User: A tryptophan in a target loop is the landmark of this site. The target is barrier-to-autointegration factor-like protein from Cololabis saira, and the binder is a nanobody.

Target: MADDTKKHRAFVAELMWSKPVTALPGIGEKKLGKNLRTQGFTRASAVLGHFVQMGRDPEKFKKWLKDDIRAKIHQADLCTRALVEWCDAFL

Starting binder: QVKLEESGGGLVQAGGSLRLSCAASGRTFSIRITGWFRQTPGKERELVAAIVLKSDSTHYADSVKGRFTISRDNAKSTVYLQMNSLKPEDTAVYYCAALDGIDIEQYWGPGTQVTVSS

A model of the two together, with the target as the first chain:
Amino acid sequence: MADDTKKHRAFVAELMWSKPVTALPGIGEKKLGKNLRTQGFTRASAVLGHFVQMGRDPEKFKKWLKDDIRAKIHQADLCTRALVEWCDAFL
Amino acid sequence: QVKLEESGGGLVQAGGSLRLSCAASGRTFSIRITGWFRQTPGKERELVAAIVLKSDSTHYADSVKGRFTISRDNAKSTVYLQMNSLKPEDTAVYYCAALDGIDIEQYWGPGTQVTVSS
């Protein structure tokens, strides 16, 4: 829980050019990171690209995380909020 | 499509200065971030500096803070990296990179060699 806040701040403060998917808040190495890589998402930027392709729609993206990547509600919320904030700051 | 071309690399003595330029052409209105990466043989590319068009905020690697300055010229679609107080460890191929905000595509220049002799 405290680690999630630090991870969030680190993610939204920095550029993500080559960061792995596990740099995304709510995305750990063992389950969600592996699921993302299996679906062809090896870098955080690819996940961001998918979010943008969905029109930067938080609800569509959260649903995809839950349904396709098998994220829990809290994990989907953490990841989605980080991407929204990142896009607002950098795009 | 976006094309990036670097210039300004070369050989310089330690303590010297170089200015790198990155000229962008093509669909440049879609670029949101432009930056510089560097790479030495056998190592991954590392971010050196970047500038965010939306806010004009700048970002630097710790190893170059205070020595390197990134800036841009909107009229020329050009981004610059002023490199001062160069050290031998700054020797690398420097790549200009841009992030497209529409498709989240990453564009890279061919790179320019910077060699800092002691």

How do they meet?

Advisor: Numbering each chain sequentially, that tryptophan is Trp17, contacted by the binder's CDR1, CDR3 and framework. The site also includes the target's Leu15, a helical stretch from Ser45 to Gln53, and its tail from Trp86 to Leu91. All structures and binding effects here are computed, not measured. Each candidate is compared with the reference, the best design so far.

User: Binder Ile33 in CDR1 rests against the target's Leu15, Trp17, Trp86 and Phe90. Is I33F worth pursuing for binding?

Advisor: No, it is predicted to bind worse. Phenylalanine reaches the same residues, so a flat ring may simply fit this hydrophobic patch less well.

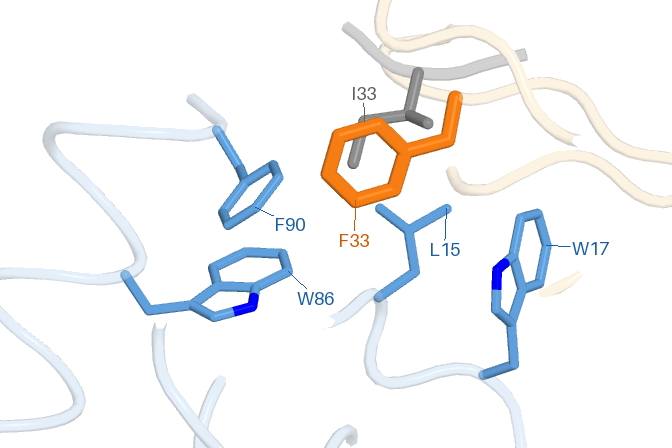
I33F by target Leu15, Trp17, Trp86 and Phe90, with the old side chain gray, the new orange and target residues blue. Dashes in these pictures mark polar contacts in a single prediction; the description keeps to bonds found in a majority of the models.

User: Binder Arg32 lies against target Leu91, and Ile104 in CDR3 against target Leu48, Gly49 and Val52. Explain what R32T/I104V does.

Advisor: It impairs predicted binding. No reliable pose emerges, and neither mutation can be blamed alone.

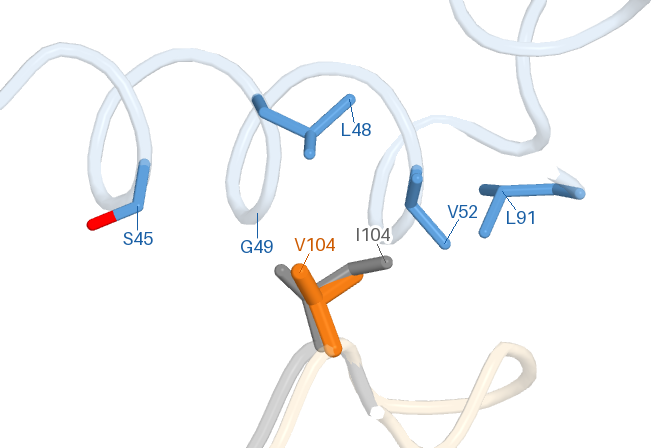
I104V near target Ser45, Leu48, Gly49, Val52 and Leu91.

User: Binder Lys54 in CDR2 hydrogen-bonds to the target's Asp88 backbone and contacts its Leu91. What would you expect from K54N?

Advisor: Expect weaker binding, likely. Asparagine loses the bond and only grazes Leu91, probably because it lacks lysine's reach.

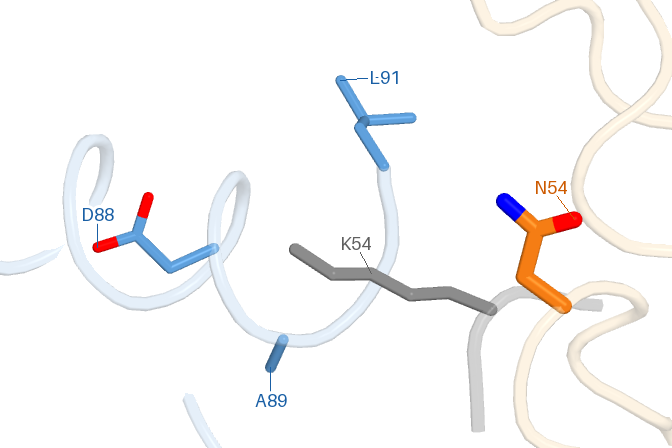
K54N near target Asp88, Ala89 and Leu91.

User: Binder Leu99 in CDR3 sits against target Trp17 and Trp86. Is L99G worth pursuing?

Advisor: No, predicted binding is far worse, and the pose becomes uncertain. Glycine presumably leaves a hole beside the tryptophans and loosens the loop.

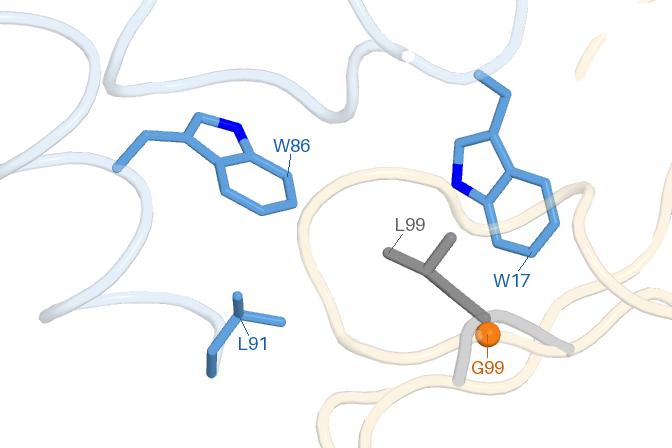
L99G laid onto the reference pose, with target Trp17, Trp86 and Leu91.

User: Binder Ala97, also in CDR3, contacts target Trp17. Explain the effect of A97V.

Advisor: It enhances predicted binding and joins the reference. Valine keeps the contact, and the binder's framework Leu47 now meets Trp17 while its Leu99 leaves that ring. A little extra hydrophobic bulk probably seats the tryptophan more snugly.

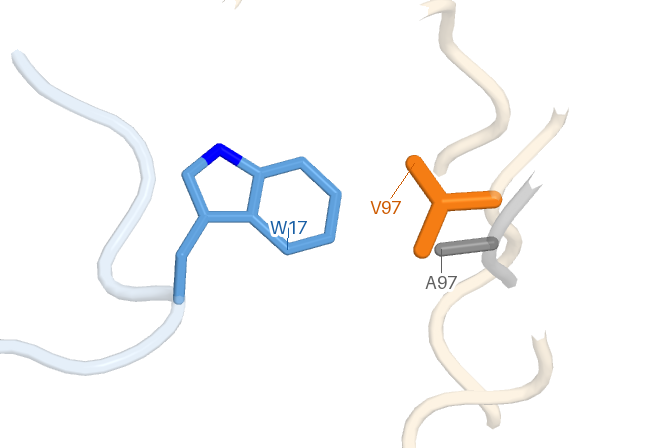
A97V beside target Trp17.

User: Binder Lys54 still has its bond to target Asp88 and its contact with Leu91. What would you expect from K54Y?

Advisor: Expect much weaker binding. Tyrosine loses the bond and merely brushes Leu91, although binder Leu99 returns to Trp17. A rigid ring apparently cannot replace a flexible chain tipped with an amine.

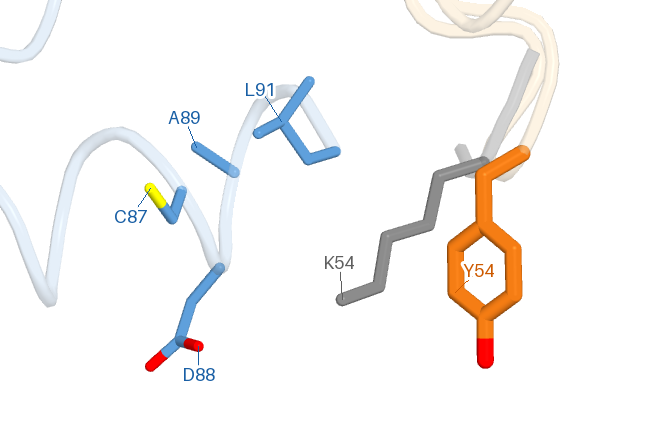
K54Y near target Cys87, Asp88, Ala89 and Leu91.

User: Binder Ser55 in CDR2 skims target Ala89, and Val97 contacts target Trp17. Is S55A/V97I worth pursuing?

Advisor: No, it is modelled to bind worse. Both positions keep their contacts, but binder Leu47 shifts from Trp17 to the target's Leu15. Isoleucine may overfill the space, though S55A could also be responsible.

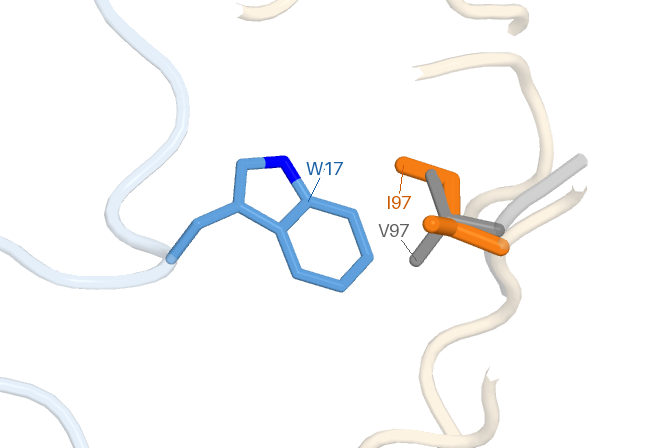
V97I beside target Trp17.

User: The binder's own Val52, in CDR2, leans on target Phe90. Explain what V52D does.

Advisor: It severely impairs predicted binding, leaving no dependable pose. Burying a carboxylate against a phenyl ring is probably too costly.

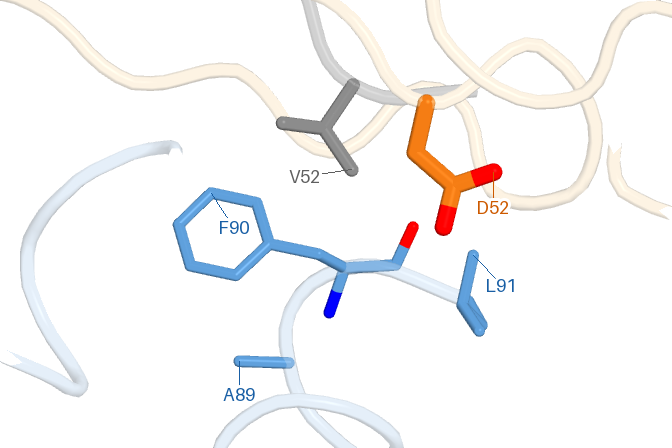
V52D near target Ala89, Phe90 and Leu91.

User: Binder Thr34 in CDR1 has no consistent target contact, while Ile104 covers target Leu48, Gly49 and Val52. What would you expect from T34W/I104G?

Advisor: Expect stronger binding, probably, so both mutations enter the reference. Binder Trp34 just grazes target Trp17, and Gly104 skims target Ser45, Gly49 and Val52. The binder's Asp103 backbone and Glu105 now hydrogen-bond to target Gln53. Binder Val52 gains target Leu15, while Ile33 and His59 lose target Phe90. Glycine may let CDR3 settle against the helix, but the credit cannot be divided.

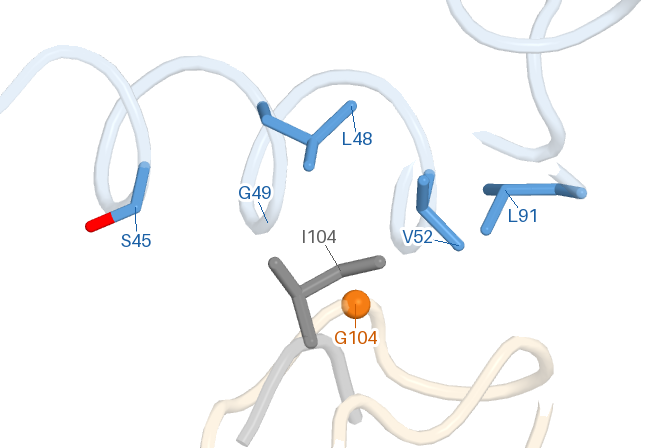
I104G near target Ser45, Leu48, Gly49, Val52 and Leu91.

User: Binder Ile102 in CDR3 has only a glancing contact with target Val52. Is I102M worth pursuing?

Advisor: Yes, it is predicted to bind better, and it is carried forward. Methionine touches that valine just as lightly, so the contacts do not explain the gain.

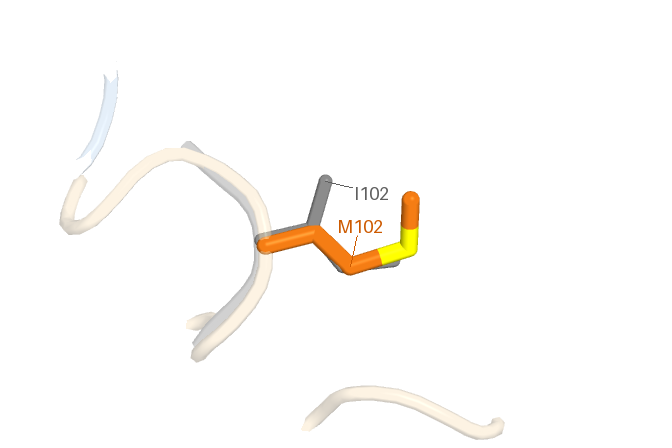
I102M, with no target residue close enough to be drawn.

User: Binder Gly35 in CDR1 sits at the fringe of target Trp17. Explain what G35Y does.

Advisor: It impairs computed binding. Tyrosine only brushes target Leu15 and Trp17, while binder Ile33 and Val97 lose Trp17 and binder Val52 loses Leu15. The ring seems to push its neighbors off the target.

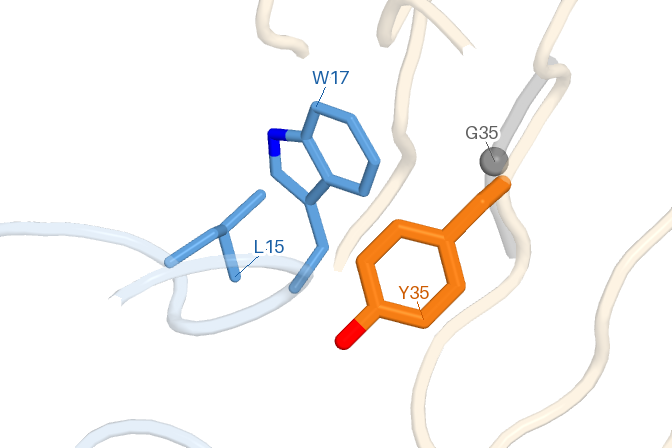
G35Y near target Leu15 and Trp17.

User: What would you expect from G35R, at that same spot by target Trp17?

Advisor: Expect far weaker binding, with no trustworthy pose. A long, charged side chain probably finds neither room nor a partner there.

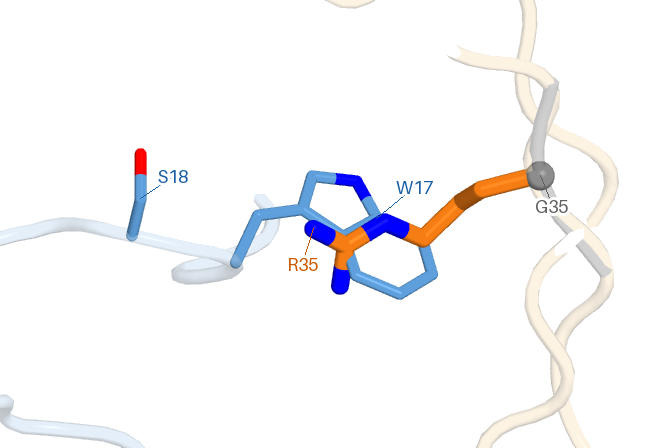
G35R laid onto the reference pose, with target Trp17 and Ser18.

User: Is G35W, replacing the same glycine, worth pursuing?

Advisor: No, it is predicted to bind far worse. The new ring does press on target Trp17, but binder Ile33 loses that residue and binder Gln106 loses its hydrogen bond to the Trp17 backbone. Bulk here seems to displace more useful contacts than it adds.

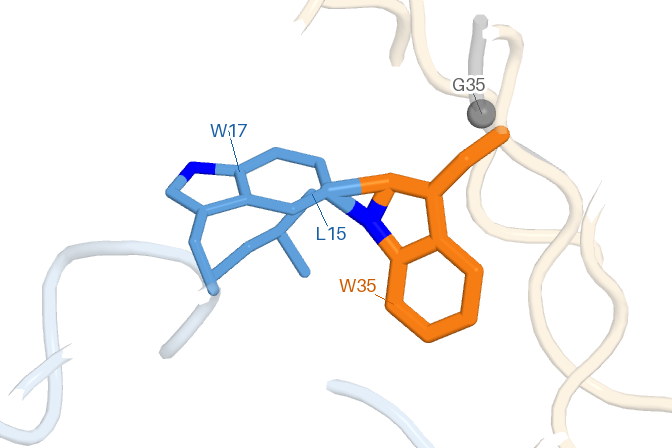
G35W near target Leu15 and Trp17.

User: Binder Ile33 now contacts target Leu15, Trp17 and Trp86. Explain the effect of I33M.

Advisor: It weakens predicted binding. Methionine keeps those contacts and adds target Phe90, but binder Val52 loses Leu15. As with phenylalanine, isoleucine's compact, branched shape may matter more than reach.

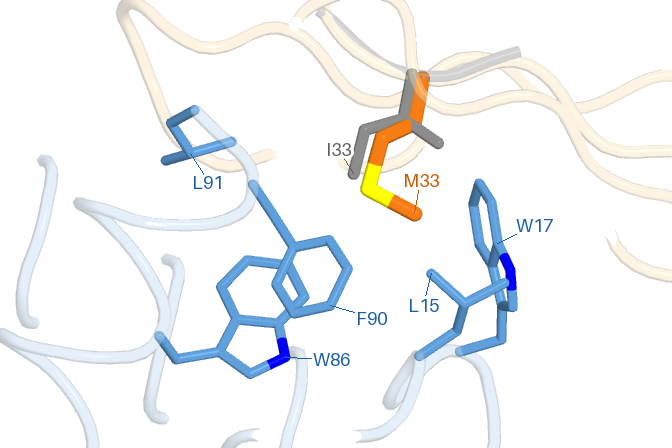
I33M by target Leu15, Trp17, Trp86, Phe90 and Leu91.

User: In this reference, binder Lys54 retains its bond to the target's Asp88 backbone. What would you expect from K54Y here?

Advisor: Expect much weaker binding again. Tyrosine only skims target Asp88 and Leu91, and binder Val52 loses Leu15. Every replacement here gives up the backbone bond, which suggests it matters.

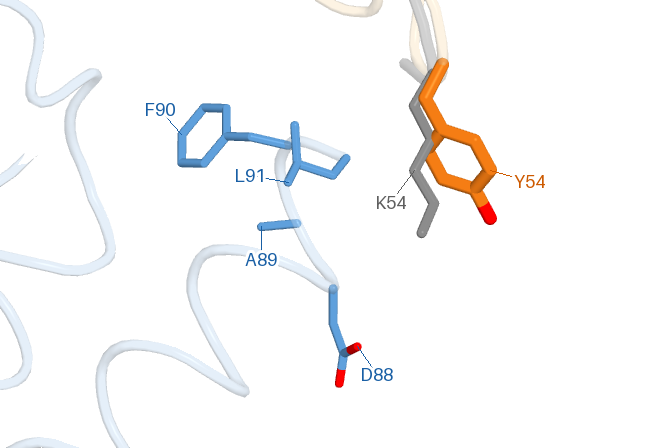
K54Y near target Asp88, Ala89, Phe90 and Leu91.

User: Binder Arg32 in CDR1 still lies against target Leu91. Is R32P worth pursuing?

Advisor: No, modelled binding is far worse. Proline keeps that contact and binder Ile33 regains target Phe90, so the contacts offer no explanation. Proline may strain the loop, or arginine's charge may help near the target's acidic tail.

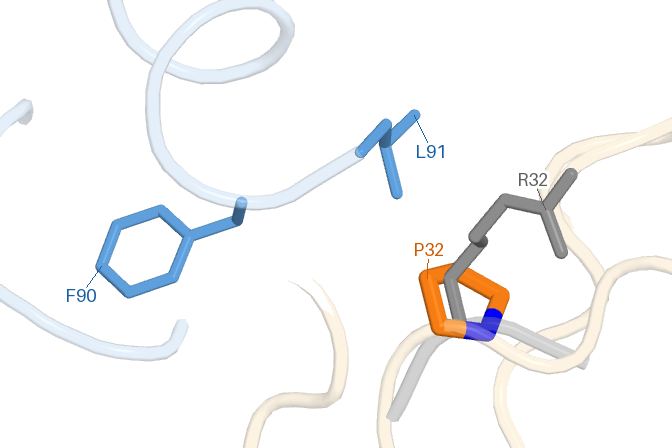
R32P near target Phe90 and Leu91.

User: Returning to binder Ile33, against target Leu15, Trp17 and Trp86, explain what I33Y does.

Advisor: It greatly impairs predicted binding. Tyrosine keeps those partners and binder Ala50 gains Trp17, but binder Leu99 loses Trp86. The ring probably crowds the patch and brings a hydroxyl into greasy surroundings.

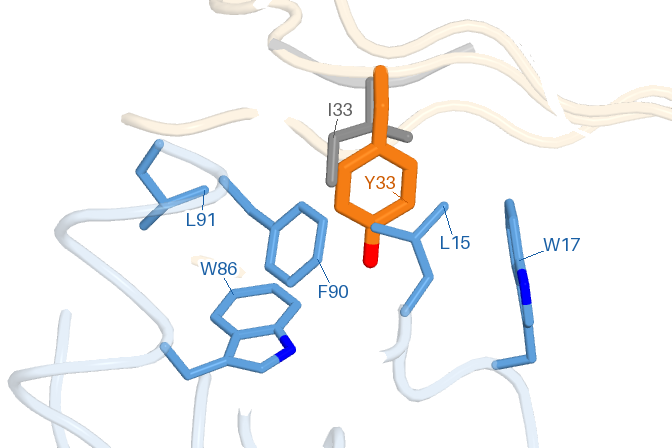
I33Y by target Leu15, Trp17, Trp86, Phe90 and Leu91.

User: Binder Gln106 in CDR3 rests on target Trp17 and hydrogen-bonds to its backbone. What would you expect from Q106H?

Advisor: Expect weaker binding, likely. Histidine keeps the packing and binder Ile33 picks up target Phe90, but the bond disappears. The ring presumably cannot place a donor where glutamine's amide does.

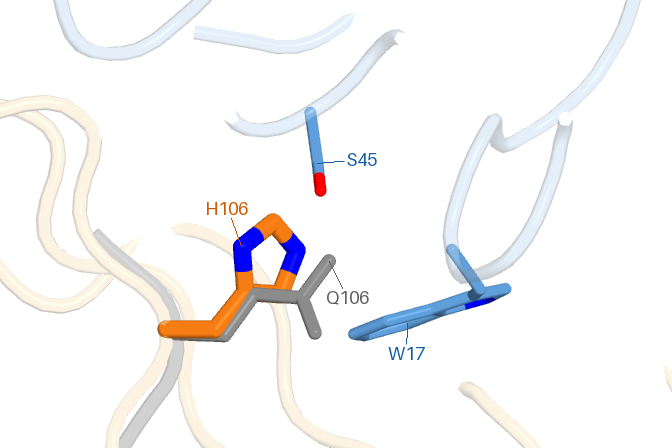
Q106H near target Trp17 and Ser45.

User: Binder Ile33 contacts target Leu15, Trp17 and Trp86, and Gly101 in CDR3 grazes target Val52. Is I33S/G101R worth pursuing?

Advisor: No, it is computed to bind far worse. Ser33 keeps only Leu15. Arg101 contacts target Leu91 and bonds to its backbone, but sits near the target's likewise positive Arg56, and the binder's bonds to Gln53 vanish. Lost packing and charge repulsion could both contribute.

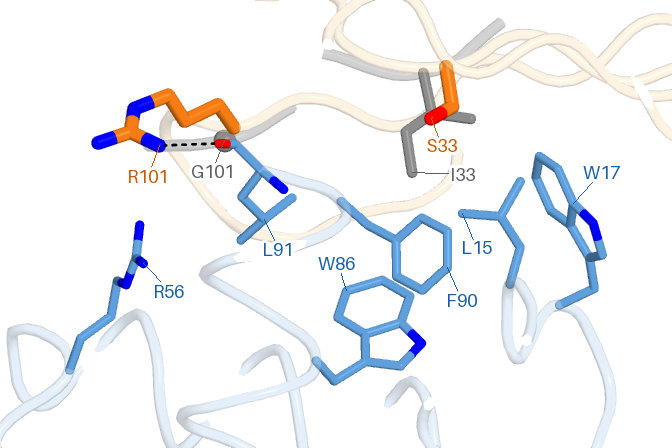
I33S/G101R by target Leu15, Trp17, Arg56, Trp86, Phe90 and Leu91.

User: Which design comes out best overall?

Advisor: The one carrying T34W/A97V/I102M/I104G. It is predicted to bind far better than the start, with a confidently modelled interface.

Final binder: QVKLEESGGGLVQAGGSLRLSCAASGRTFSIRIWGWFRQTPGKERELVAAIVLKSDSTHYADSVKGRFTISRDNAKSTVYLQMNSLKPEDTAVYYCVALDGMDGEQYWGPGTQVTVSS

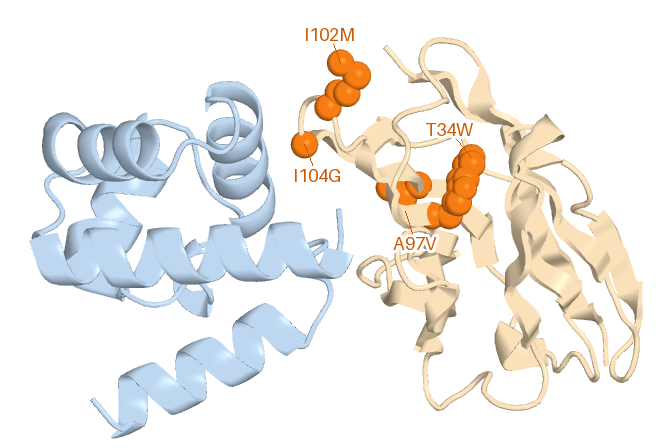
The final complex, target pale blue and binder pale orange, with side chains that differ from the start as orange spheres.

User: So what does this target want from a binder?

Advisor: The predictions favor a close-fitting hydrophobic cradle for target Trp17, built from binder Ile33, Phe37, Leu47 and Val97. Isoleucine beats every alternative tried at 33, and valine beats alanine at 97. Binder Leu99 covers target Trp86 and Leu91, binder Val52 covers target Leu15 and Phe90, and Arg32 lies along Leu91.

Around that core, they favor polar side chains with reach: binder Lys54 to the target's Asp88 backbone and Gln106 to its Trp17 backbone. Binder Glu105 and the Asp103 backbone engage target Gln53, bonds that arrive with Trp34 and Gly104 together. Methionine is preferred at binder position 102, for unclear reasons.

The predictions argue against bulk at binder position 35, rings at 33, 54 or 106, a negative charge at 52, proline at 32 and glycine at 99. A positive charge near target Arg56 is also suspect, though it is never tried alone.